A tryptophan, the bulkiest of side chains, sits in a helix of this site on an antibiotic biosynthesis monooxygenase from Actinomycetota. The binder is an antibody Fv, with a heavy and a light chain.

Target sequence: MNHLRIAKYDVLKGTSKEVAEVAVGPGGILDIYRSMPGFQAYSLLEIDAITVMGITAWETHEEAEAATRAAAEWVATHLEGRIHRTSNEIGDSLFWEGVMSK

Starting design: VH: QVQLVQSGAEVKKPGSSVKVSCKASGYTSTSGQVSWVRQAPGQGLEYLGYILSGGIYTNYNEKFKGRVTITADKSTSTAYMELSSLRSEDTAVYYCARASIYPPDPDYQLVWGQGTMVTVSS VL: DVVMTQSPLSLPVTLGQPASISCRSSQSVETPVGINYLNWFQQRPGQSPRRLIYKASNRDSGVPDRFSGSGSGTDFTLKISRVEAEDVGVYYCMQQVHKPYTFGQGTKLEIK

Here is the predicted structure of the unmutated complex.
Amino acid sequence: MNHLRIAKYDVLKGTSKEVAEVAVGPGGILDIYRSMPGFQAYSLLEIDAITVMGITAWETHEEAEAATRAAAEWVATHLEGRIHRTSNEIGDSLFWEGVMSK
Amino acid sequence: QVQLVQSGAEVKKPGSSVKVSCKASGYTSTSGQVSWVRQAPGQGLEYLGYILSGGIYTNYNEKFKGRVTITADKSTSTAYMELSSLRSEDTAVYYCARASIYPPDPDYQLVWGQGTMVTVSS
Amino acid sequence: DVVMTQSPLSLPVTLGQPASISCRSSQSVETPVGINYLNWFQQRPGQSPRRLIYKASNRDSGVPDRFSGSGSGTDFTLKISRVEAEDVGVYYCMQQVHKPYTFGQGTKLEIK
């Protein structure tokens, strides 16, 4: 069973593409997620030029909660004043149909 | 102006440990990665690892796993690199370097410390 | 580990002439968002390294515009349009995508 964490952010300085760049670049949150138990997947969605939505998948609900705390700390340390989280949800996947392209 | 000042040169015996400090000043951003790199005499550069601001994440070169510890003290704006079980081949200049990780930040420029010579000899 | 291979390893240049240094990685240094985290460093004799280029082609703050970087994937080039006396030193490429981060062997630039 997959446990998805879904978070939405307003970009206050810079752009959604710059947030994606730092997320997967050196010192980015992707490195932290990969180091955490139960990590399955990460995607950052460009909703528009100043709005992003992060999606991560984890093996357990507790791991998704730990990821939420890690993300909050990373944002507070590195992106304070640059992005602002407007929502955060953790959901258990009731089903998953299909595959996502690379 | 942004500066990184490292602790002074050290002469150590094999099997001992060394802890090098790297004090930062003049930064306006909370975002940052402090990297540690070494250079043996007459040799190229070798990456040891890094710490993100506030100590939230460290990454080590697997070659040094178990011997290198990188820490930070936010209250003094100082990062530390400790290398244990020293060997003669650990003789090198050890550098710290820091930059913000977010390109729009004014502190995105990479700044290096002056280097710390560590000599391991019996 | 990703191997970074520089060419040439020794580069004698006449003042005022161009210089070019090649760096090839054993794996692509492109991230999922299409950015190449390939850096170029200069180390003058007796000094700390200095970053010249980040993300393959961006000059760091304070770096003269005679330095330029290009390339993508596995093949990268640093160019100096007109070599000056203060350009003497060793130049390193470094990839910042695959752990551990790795440097090339260095290219020693000397004035003829």

Numbering is sequential along each chain. That tryptophan is target W74, and the site also includes target H78, the G25–P26–G27 loop, the nonpolar V22 and V24, and the charged E21, D31 and R82. Every structure and binding outcome here is computed rather than measured. Each mutant is compared with the parent sequence, meaning the best design so far.

Problem: Should we expect heavy S31L to boost binding?

Solution: No, expect no real change, so the parent sequence stays. In CDR-H1, serine rests against target H78, whereas leucine finds no lasting partner. Neighboring heavy S29 and T30 also lose hydrogen bonds to target R82 and the T77 backbone, which suggests these bonds contribute little.

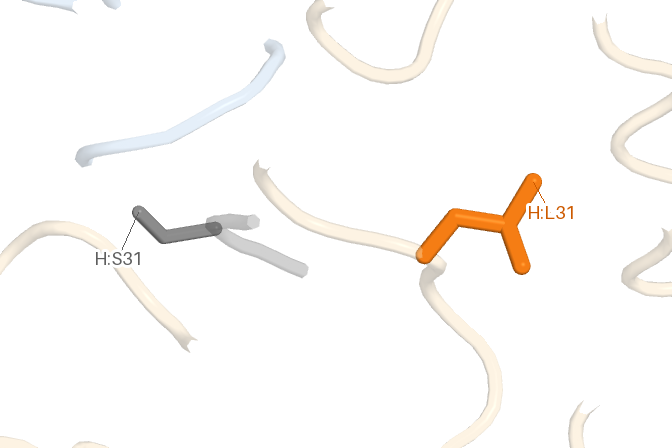
Heavy S31L, with the old binder laid onto the new pose, shows the old side chain in gray and the new in orange; target residues, blue in close-ups, are too distant to draw here. The close-ups each come from a single predicted structure, whose polar contacts are dashed; some don't hold up in repeat predictions, and the text doesn't count them.

Problem: Is the heavy Y102L mutant worse at binding than the parent sequence?

Solution: No, it is predicted to be better, and it becomes the parent sequence. The CDR-H3 tyrosine hydrogen-bonds to the target K13 backbone and lies against target E18, V19, V22, L79 and R82. Leucine retains only the last three. A smaller nonpolar side chain may fit more comfortably, though the contacts alone do not explain the gain.

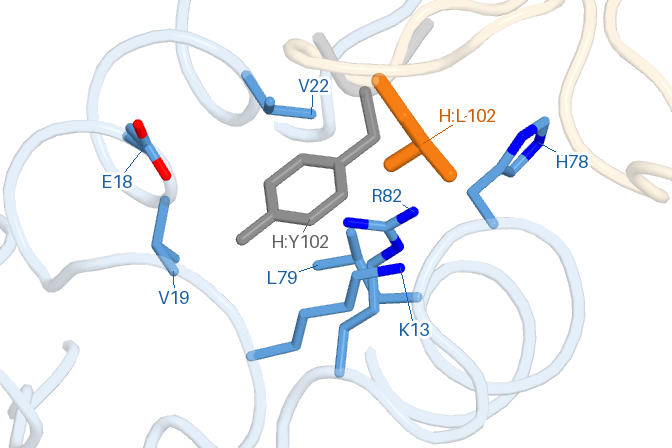
Heavy Y102L is shown with target K13, E18, V19, V22, H78, L79 and R82.

Problem: Is heavy I101H an upgrade for binding?

Solution: No, it is a predicted downgrade and is dropped. This CDR-H3 isoleucine nestles among target V22, G27, W74 and H78. Histidine holds none of those contacts, and heavy L102 also loses target R82. A polar ring probably suits this largely nonpolar patch poorly.

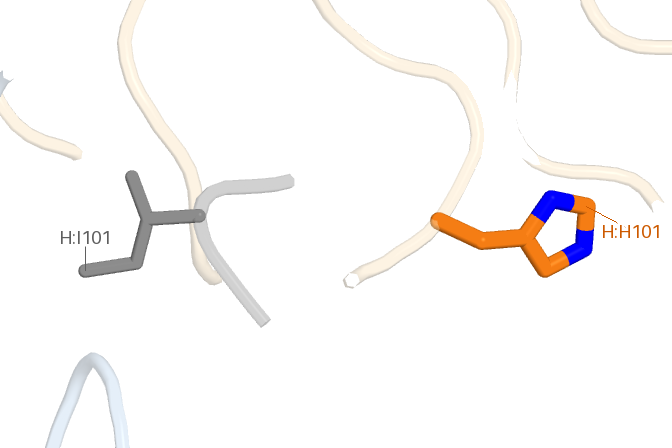
Heavy I101H is shown with the old binder laid onto the new pose and no target residue near enough to draw.

Problem: Should we expect light P32T to strengthen binding?

Solution: No, expect about the same, so proline stays. It lies against target V24 from CDR-L1, while threonine only grazes that valine. Loosening this one contact appears to cost little.

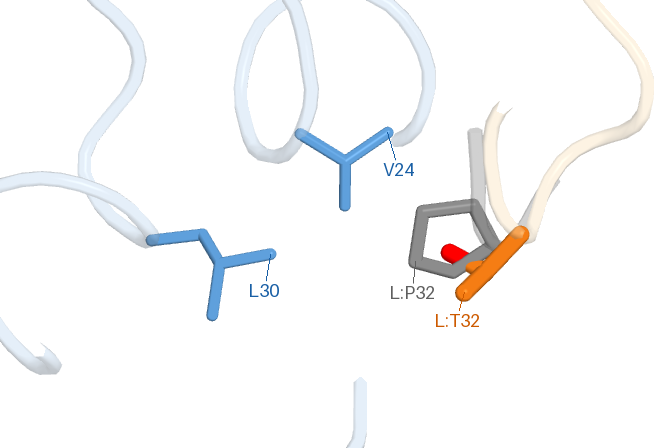
Light P32T is shown with target V24 and L30.

Problem: Does light K99L bind worse than the parent sequence?

Solution: No, its computed binding is better, and it is carried forward. The CDR-L3 lysine forms a salt bridge with target D31, and leucine simply leans against the same residue. Heavy I56 gains contact with target W74, while heavy Y50 loses its hydrogen bond to target D31. Pairing charges means stripping water from them, so this bridge may not repay its cost.

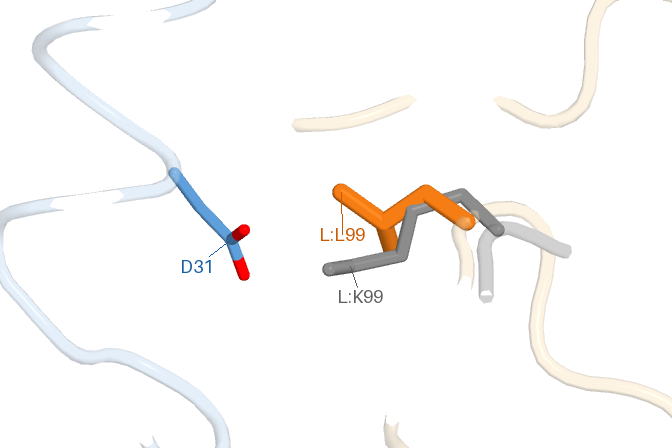
Light K99L is shown with target D31.

Problem: Is heavy P104L with light I35W/Y101H an upgrade?

Solution: No, it is a downgrade in predicted binding, and none of the three is kept. Heavy position 104 trades a faint touch on target R82 for one on E18. Light W35 meets target E21, as isoleucine does, and light H101 loses the tyrosine's glancing contacts with target P26, G27 and D31. The loss cannot be assigned to any one mutation.

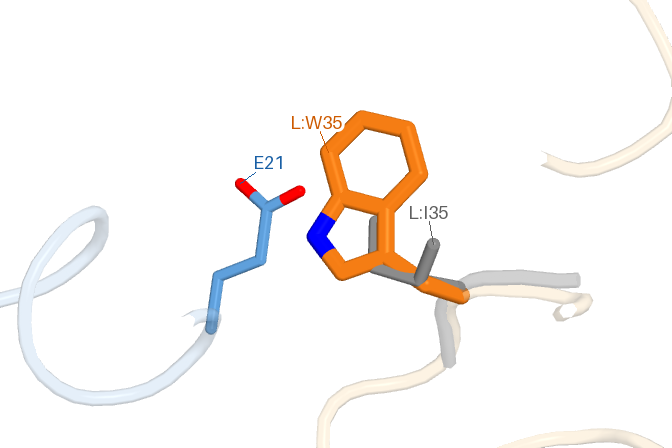
Light I35W is shown with target E21.

Problem: Should we expect heavy L52I to boost binding?

Solution: No, expect a decline, so leucine stays. Both side chains reach target G27 from CDR-H2, and isoleucine adds target H78, so lost contact is not the explanation. Branching nearer the backbone may fit this spot less well.

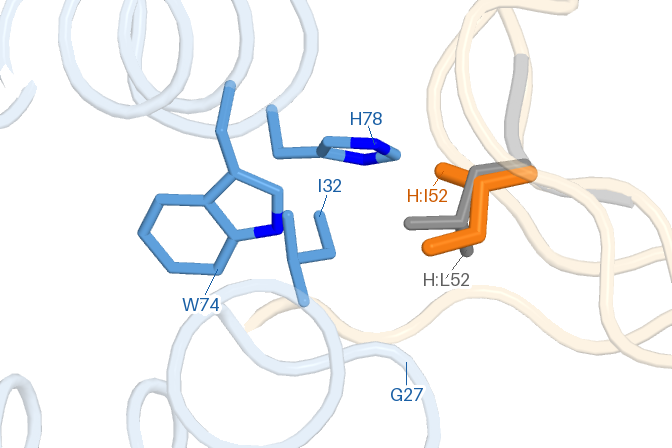
Heavy L52I is shown with target G27, I32, W74 and H78.

Problem: Is heavy S31N/Y57L with light Y37R worse at binding than the parent sequence?

Solution: Yes, it is predicted to be far worse and is dropped. In the parent sequence, heavy S31 brushes target T77 and H78, heavy Y57 lies against target I32 and S35, and light Y37 covers target G25 and P26. The mutant cannot be placed reliably on the target, so its contacts are unknown. Removing two aromatic rings is a plausible cause, but no mutation is isolated.

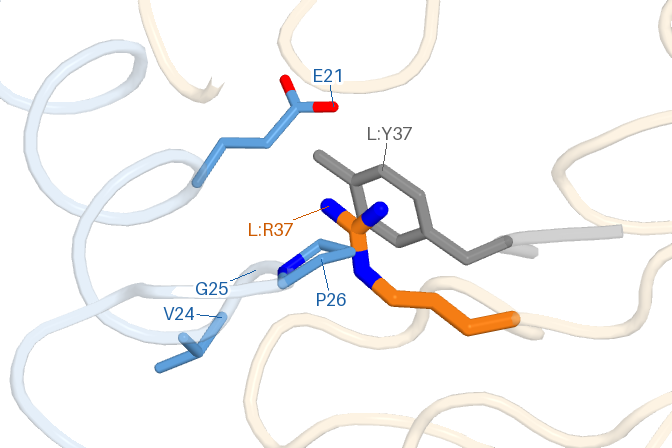
Light Y37R is shown with target E21, V24, G25 and P26.

Problem: Is heavy L52S an upgrade over the parent sequence?

Solution: No, it is a modelled downgrade and is set aside. Serine loses the leucine's contact with target G27, and heavy I56 loses target W74, although heavy Y57 gains hydrogen bonds to target E73 and the A70 backbone. Taken with the isoleucine result, this suggests that both size and shape matter here.

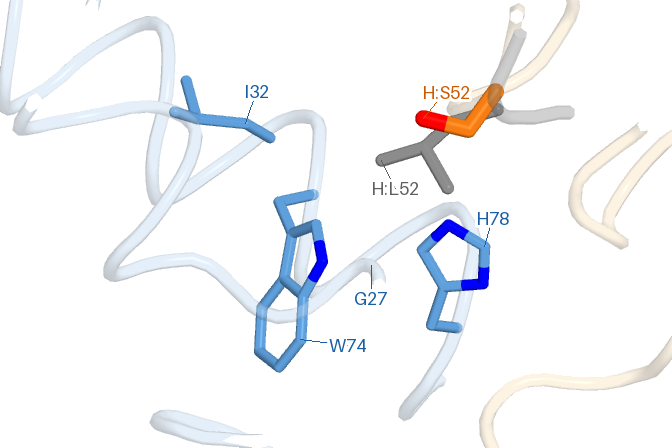
Heavy L52S is shown with target G27, I32, W74 and H78.

Problem: Should we expect heavy G32Y/Y50T with light T31V to improve binding?

Solution: No, expect a decline, and the parent sequence stands. Heavy position 32 skims target H78 with either residue. Heavy T50 loses the tyrosine's faint contacts with target G27 and D31, while light V31 sits more firmly on target V24 than threonine does. This mutant alone cannot show which mutation is responsible.

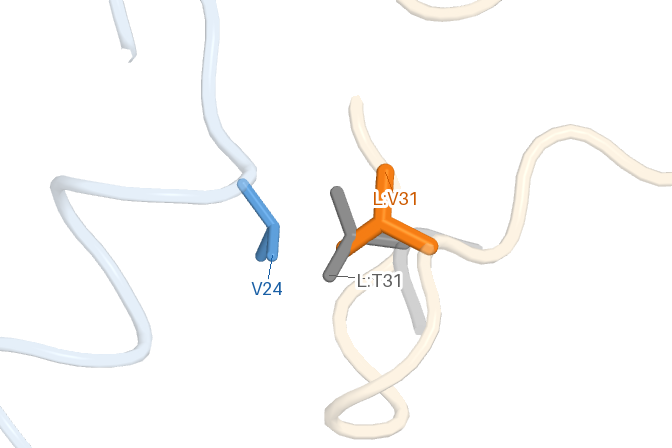
Light T31V is shown with target V24.

Problem: Is heavy G32Y alone worse at binding than the parent sequence?

Solution: No, it is predicted to be better and is adopted. Like glycine, the CDR-H1 tyrosine only skims target H78. However, heavy S31 now rests on that histidine and hydrogen-bonds to its backbone, and heavy Y50 settles against target G27, though heavy I101 loses target W74. Replacing a flexible glycine may steady the loop. The preceding decline therefore probably involves heavy Y50T, light T31V or both.

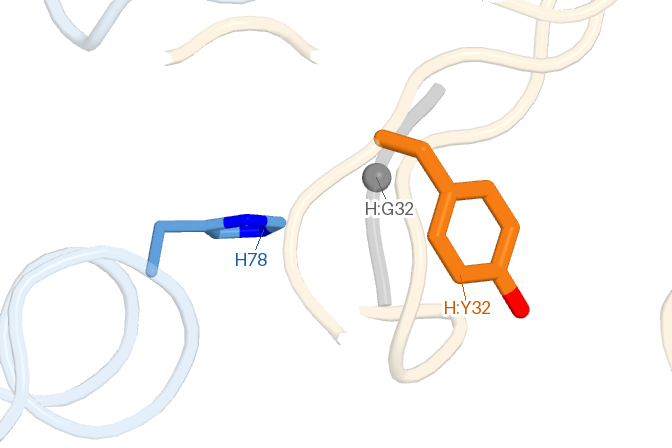
Heavy G32Y is shown with target H78.

Problem: Is heavy V34L/P104D with light N36S an upgrade for binding?

Solution: Yes, it is a predicted upgrade, and all three mutations join the parent sequence. Heavy D104 forms a salt bridge with target R82, where proline has no stable partner. Heavy position 34 and light position 36 make no lasting target contact before or after. Elsewhere, heavy Q33, heavy I101 and light T31 gain contacts with target P26, W74 and V24, respectively. The bridge is conspicuous, but the credit belongs to the group.

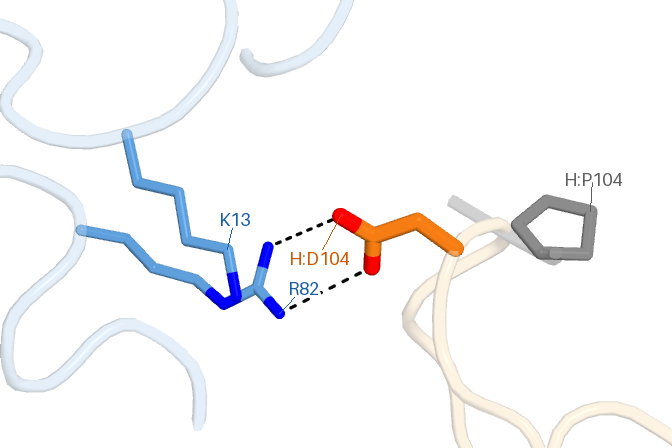
Heavy P104D is shown with target K13 and R82.

Problem: Should we expect light Q96L to boost binding?

Solution: No, expect little change, so glutamine stays. Both side chains rest against target P26 from CDR-L3, which suggests that this contact does not depend on the amide.

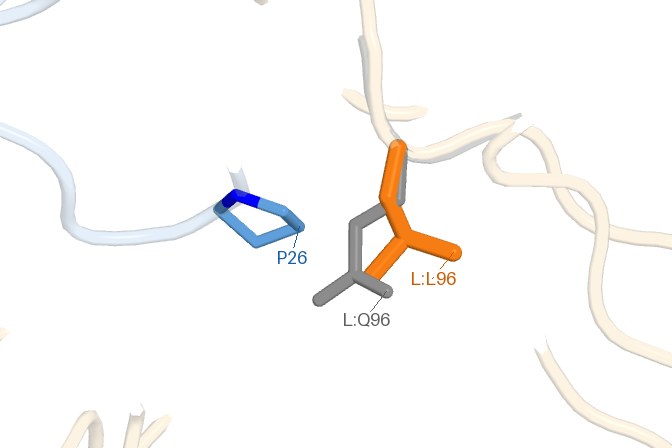
Light Q96L is shown with target P26.

Problem: Does heavy S53A bind worse than the parent sequence?

Solution: No, they are predicted to be comparable, and serine is retained. Either CDR-H2 residue just brushes target T77 and H78. Heavy I56 loses its contact with target T77, but the serine hydroxyl seems dispensable.

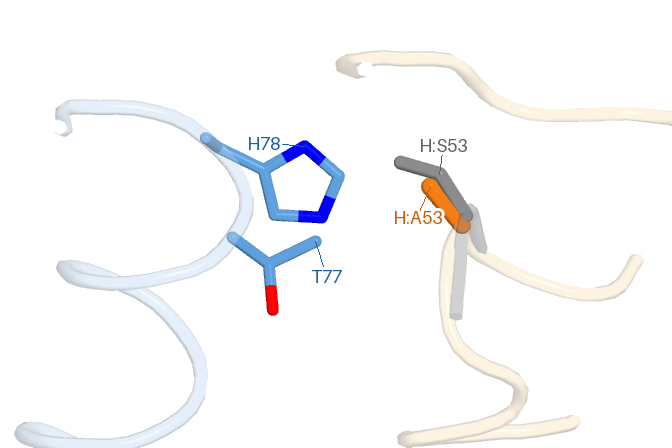
Heavy S53A is shown with target T77 and H78.

Problem: Is heavy D104I an upgrade over the parent sequence?

Solution: No, it is a sideways move in computed binding, and aspartate stays. Isoleucine gives up the salt bridge and only grazes target R82. Neighboring heavy D105 pairs with that arginine instead, which might compensate, or the bridge may simply matter little.

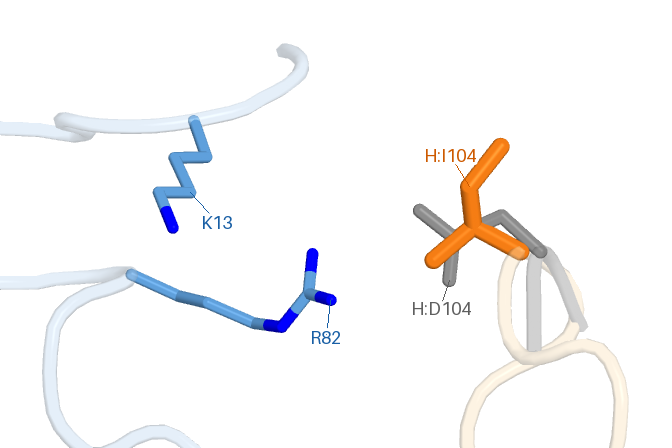
Heavy D104I is shown with target K13 and R82.

Problem: Should we expect heavy I101L to strengthen binding?

Solution: No, expect much the same, so isoleucine remains. Leucine keeps the contacts with target G27, W74 and H78 while losing V22. Set beside the histidine mutant, this suggests that aliphatic character matters more here than exact branching.

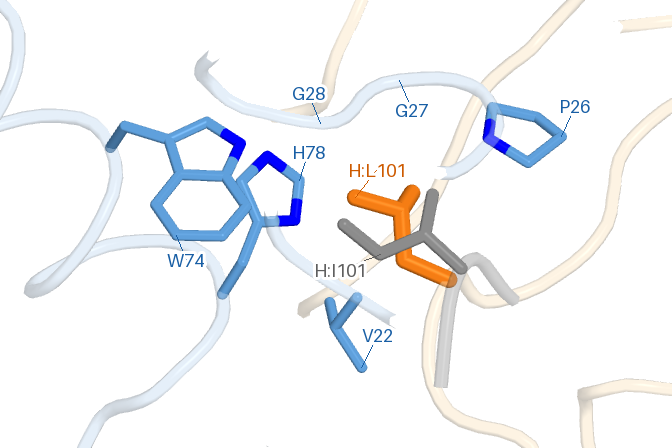
Heavy I101L is shown with target V22, P26, G27, G28, W74 and H78.

Problem: Is the heavy P103A mutant worse at binding?

Solution: No, its modelled binding is comparable, and the parent sequence is unchanged. The CDR-H3 proline has only marginal contact with target E21 and V22. Alanine loses that, while light V33 picks up target E21. The proline ring does not appear essential.

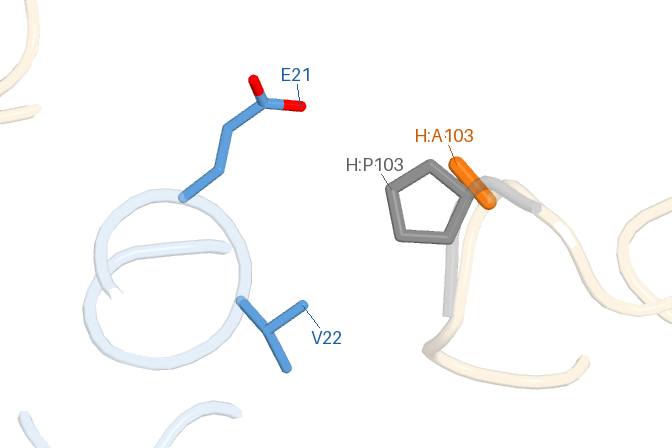
Heavy P103A is shown with target E21 and V22.

Problem: Is heavy D104Q an upgrade for binding?

Solution: No, the prediction is a sideways move, and it is not adopted. Neutral glutamine reduces the salt bridge with target R82 to a slight touch, and this time no substitute bridge appears. Since aspartate, isoleucine and glutamine fare alike, the bridge probably does not explain the gain from heavy V34L/P104D with light N36S.

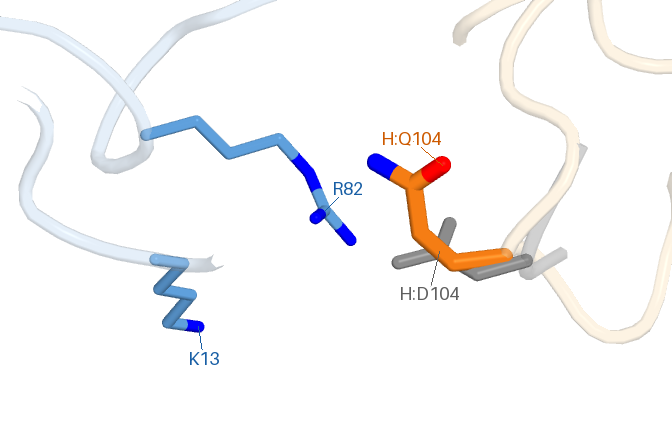
Heavy D104Q is shown with target K13 and R82.

The best design overall carries heavy G32Y/V34L/Y102L/P104D and light N36S/K99L. It is predicted to bind far better than the start, and its interface is modelled with confidence.

Final design: VH: QVQLVQSGAEVKKPGSSVKVSCKASGYTSTSYQLSWVRQAPGQGLEYLGYILSGGIYTNYNEKFKGRVTITADKSTSTAYMELSSLRSEDTAVYYCARASILPDDPDYQLVWGQGTMVTVSS VL: DVVMTQSPLSLPVTLGQPASISCRSSQSVETPVGISYLNWFQQRPGQSPRRLIYKASNRDSGVPDRFSGSGSGTDFTLKISRVEAEDVGVYYCMQQVHLPYTFGQGTKLEIK

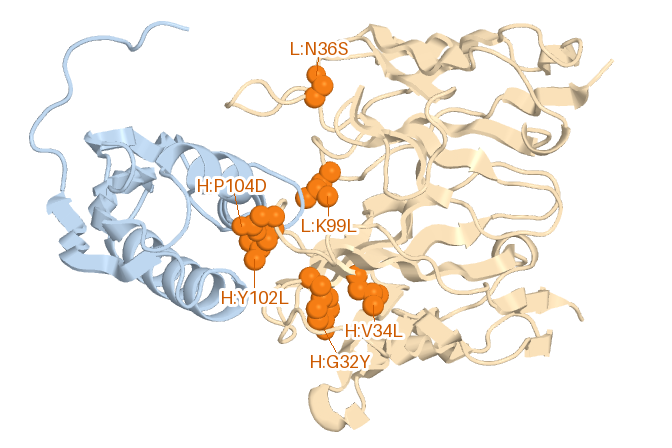
The whole final complex is shown with the target in pale blue, the binder in pale orange and the side chains that differ from the start as orange spheres.

Against this target, the predictions favor a largely nonpolar interface. It centers on isoleucine or leucine at heavy 101, facing target G27, W74 and H78, with leucine at heavy 52 against target G27. They prefer leucine to tyrosine at heavy 102, beside target V22 and R82, and leucine to lysine at light 99, even opposite the acidic target D31. They also favor tyrosine over glycine at heavy 32, perhaps for its effect on the loop, and heavy L34 and D104 with light S36 as a set, although the charge at heavy 104 appears optional.

The best model retains heavy Y57 on target I32 and S35, light Y37 on target G25 and P26, and a salt bridge from light K55 to target E21, though none of these is tested alone. The predictions argue against histidine at heavy 101 and against isoleucine or serine at heavy 52. They also urge caution with the tyrosines at heavy 50 and 57 and light 37 and 101, since every combination that replaces any of them fares worse.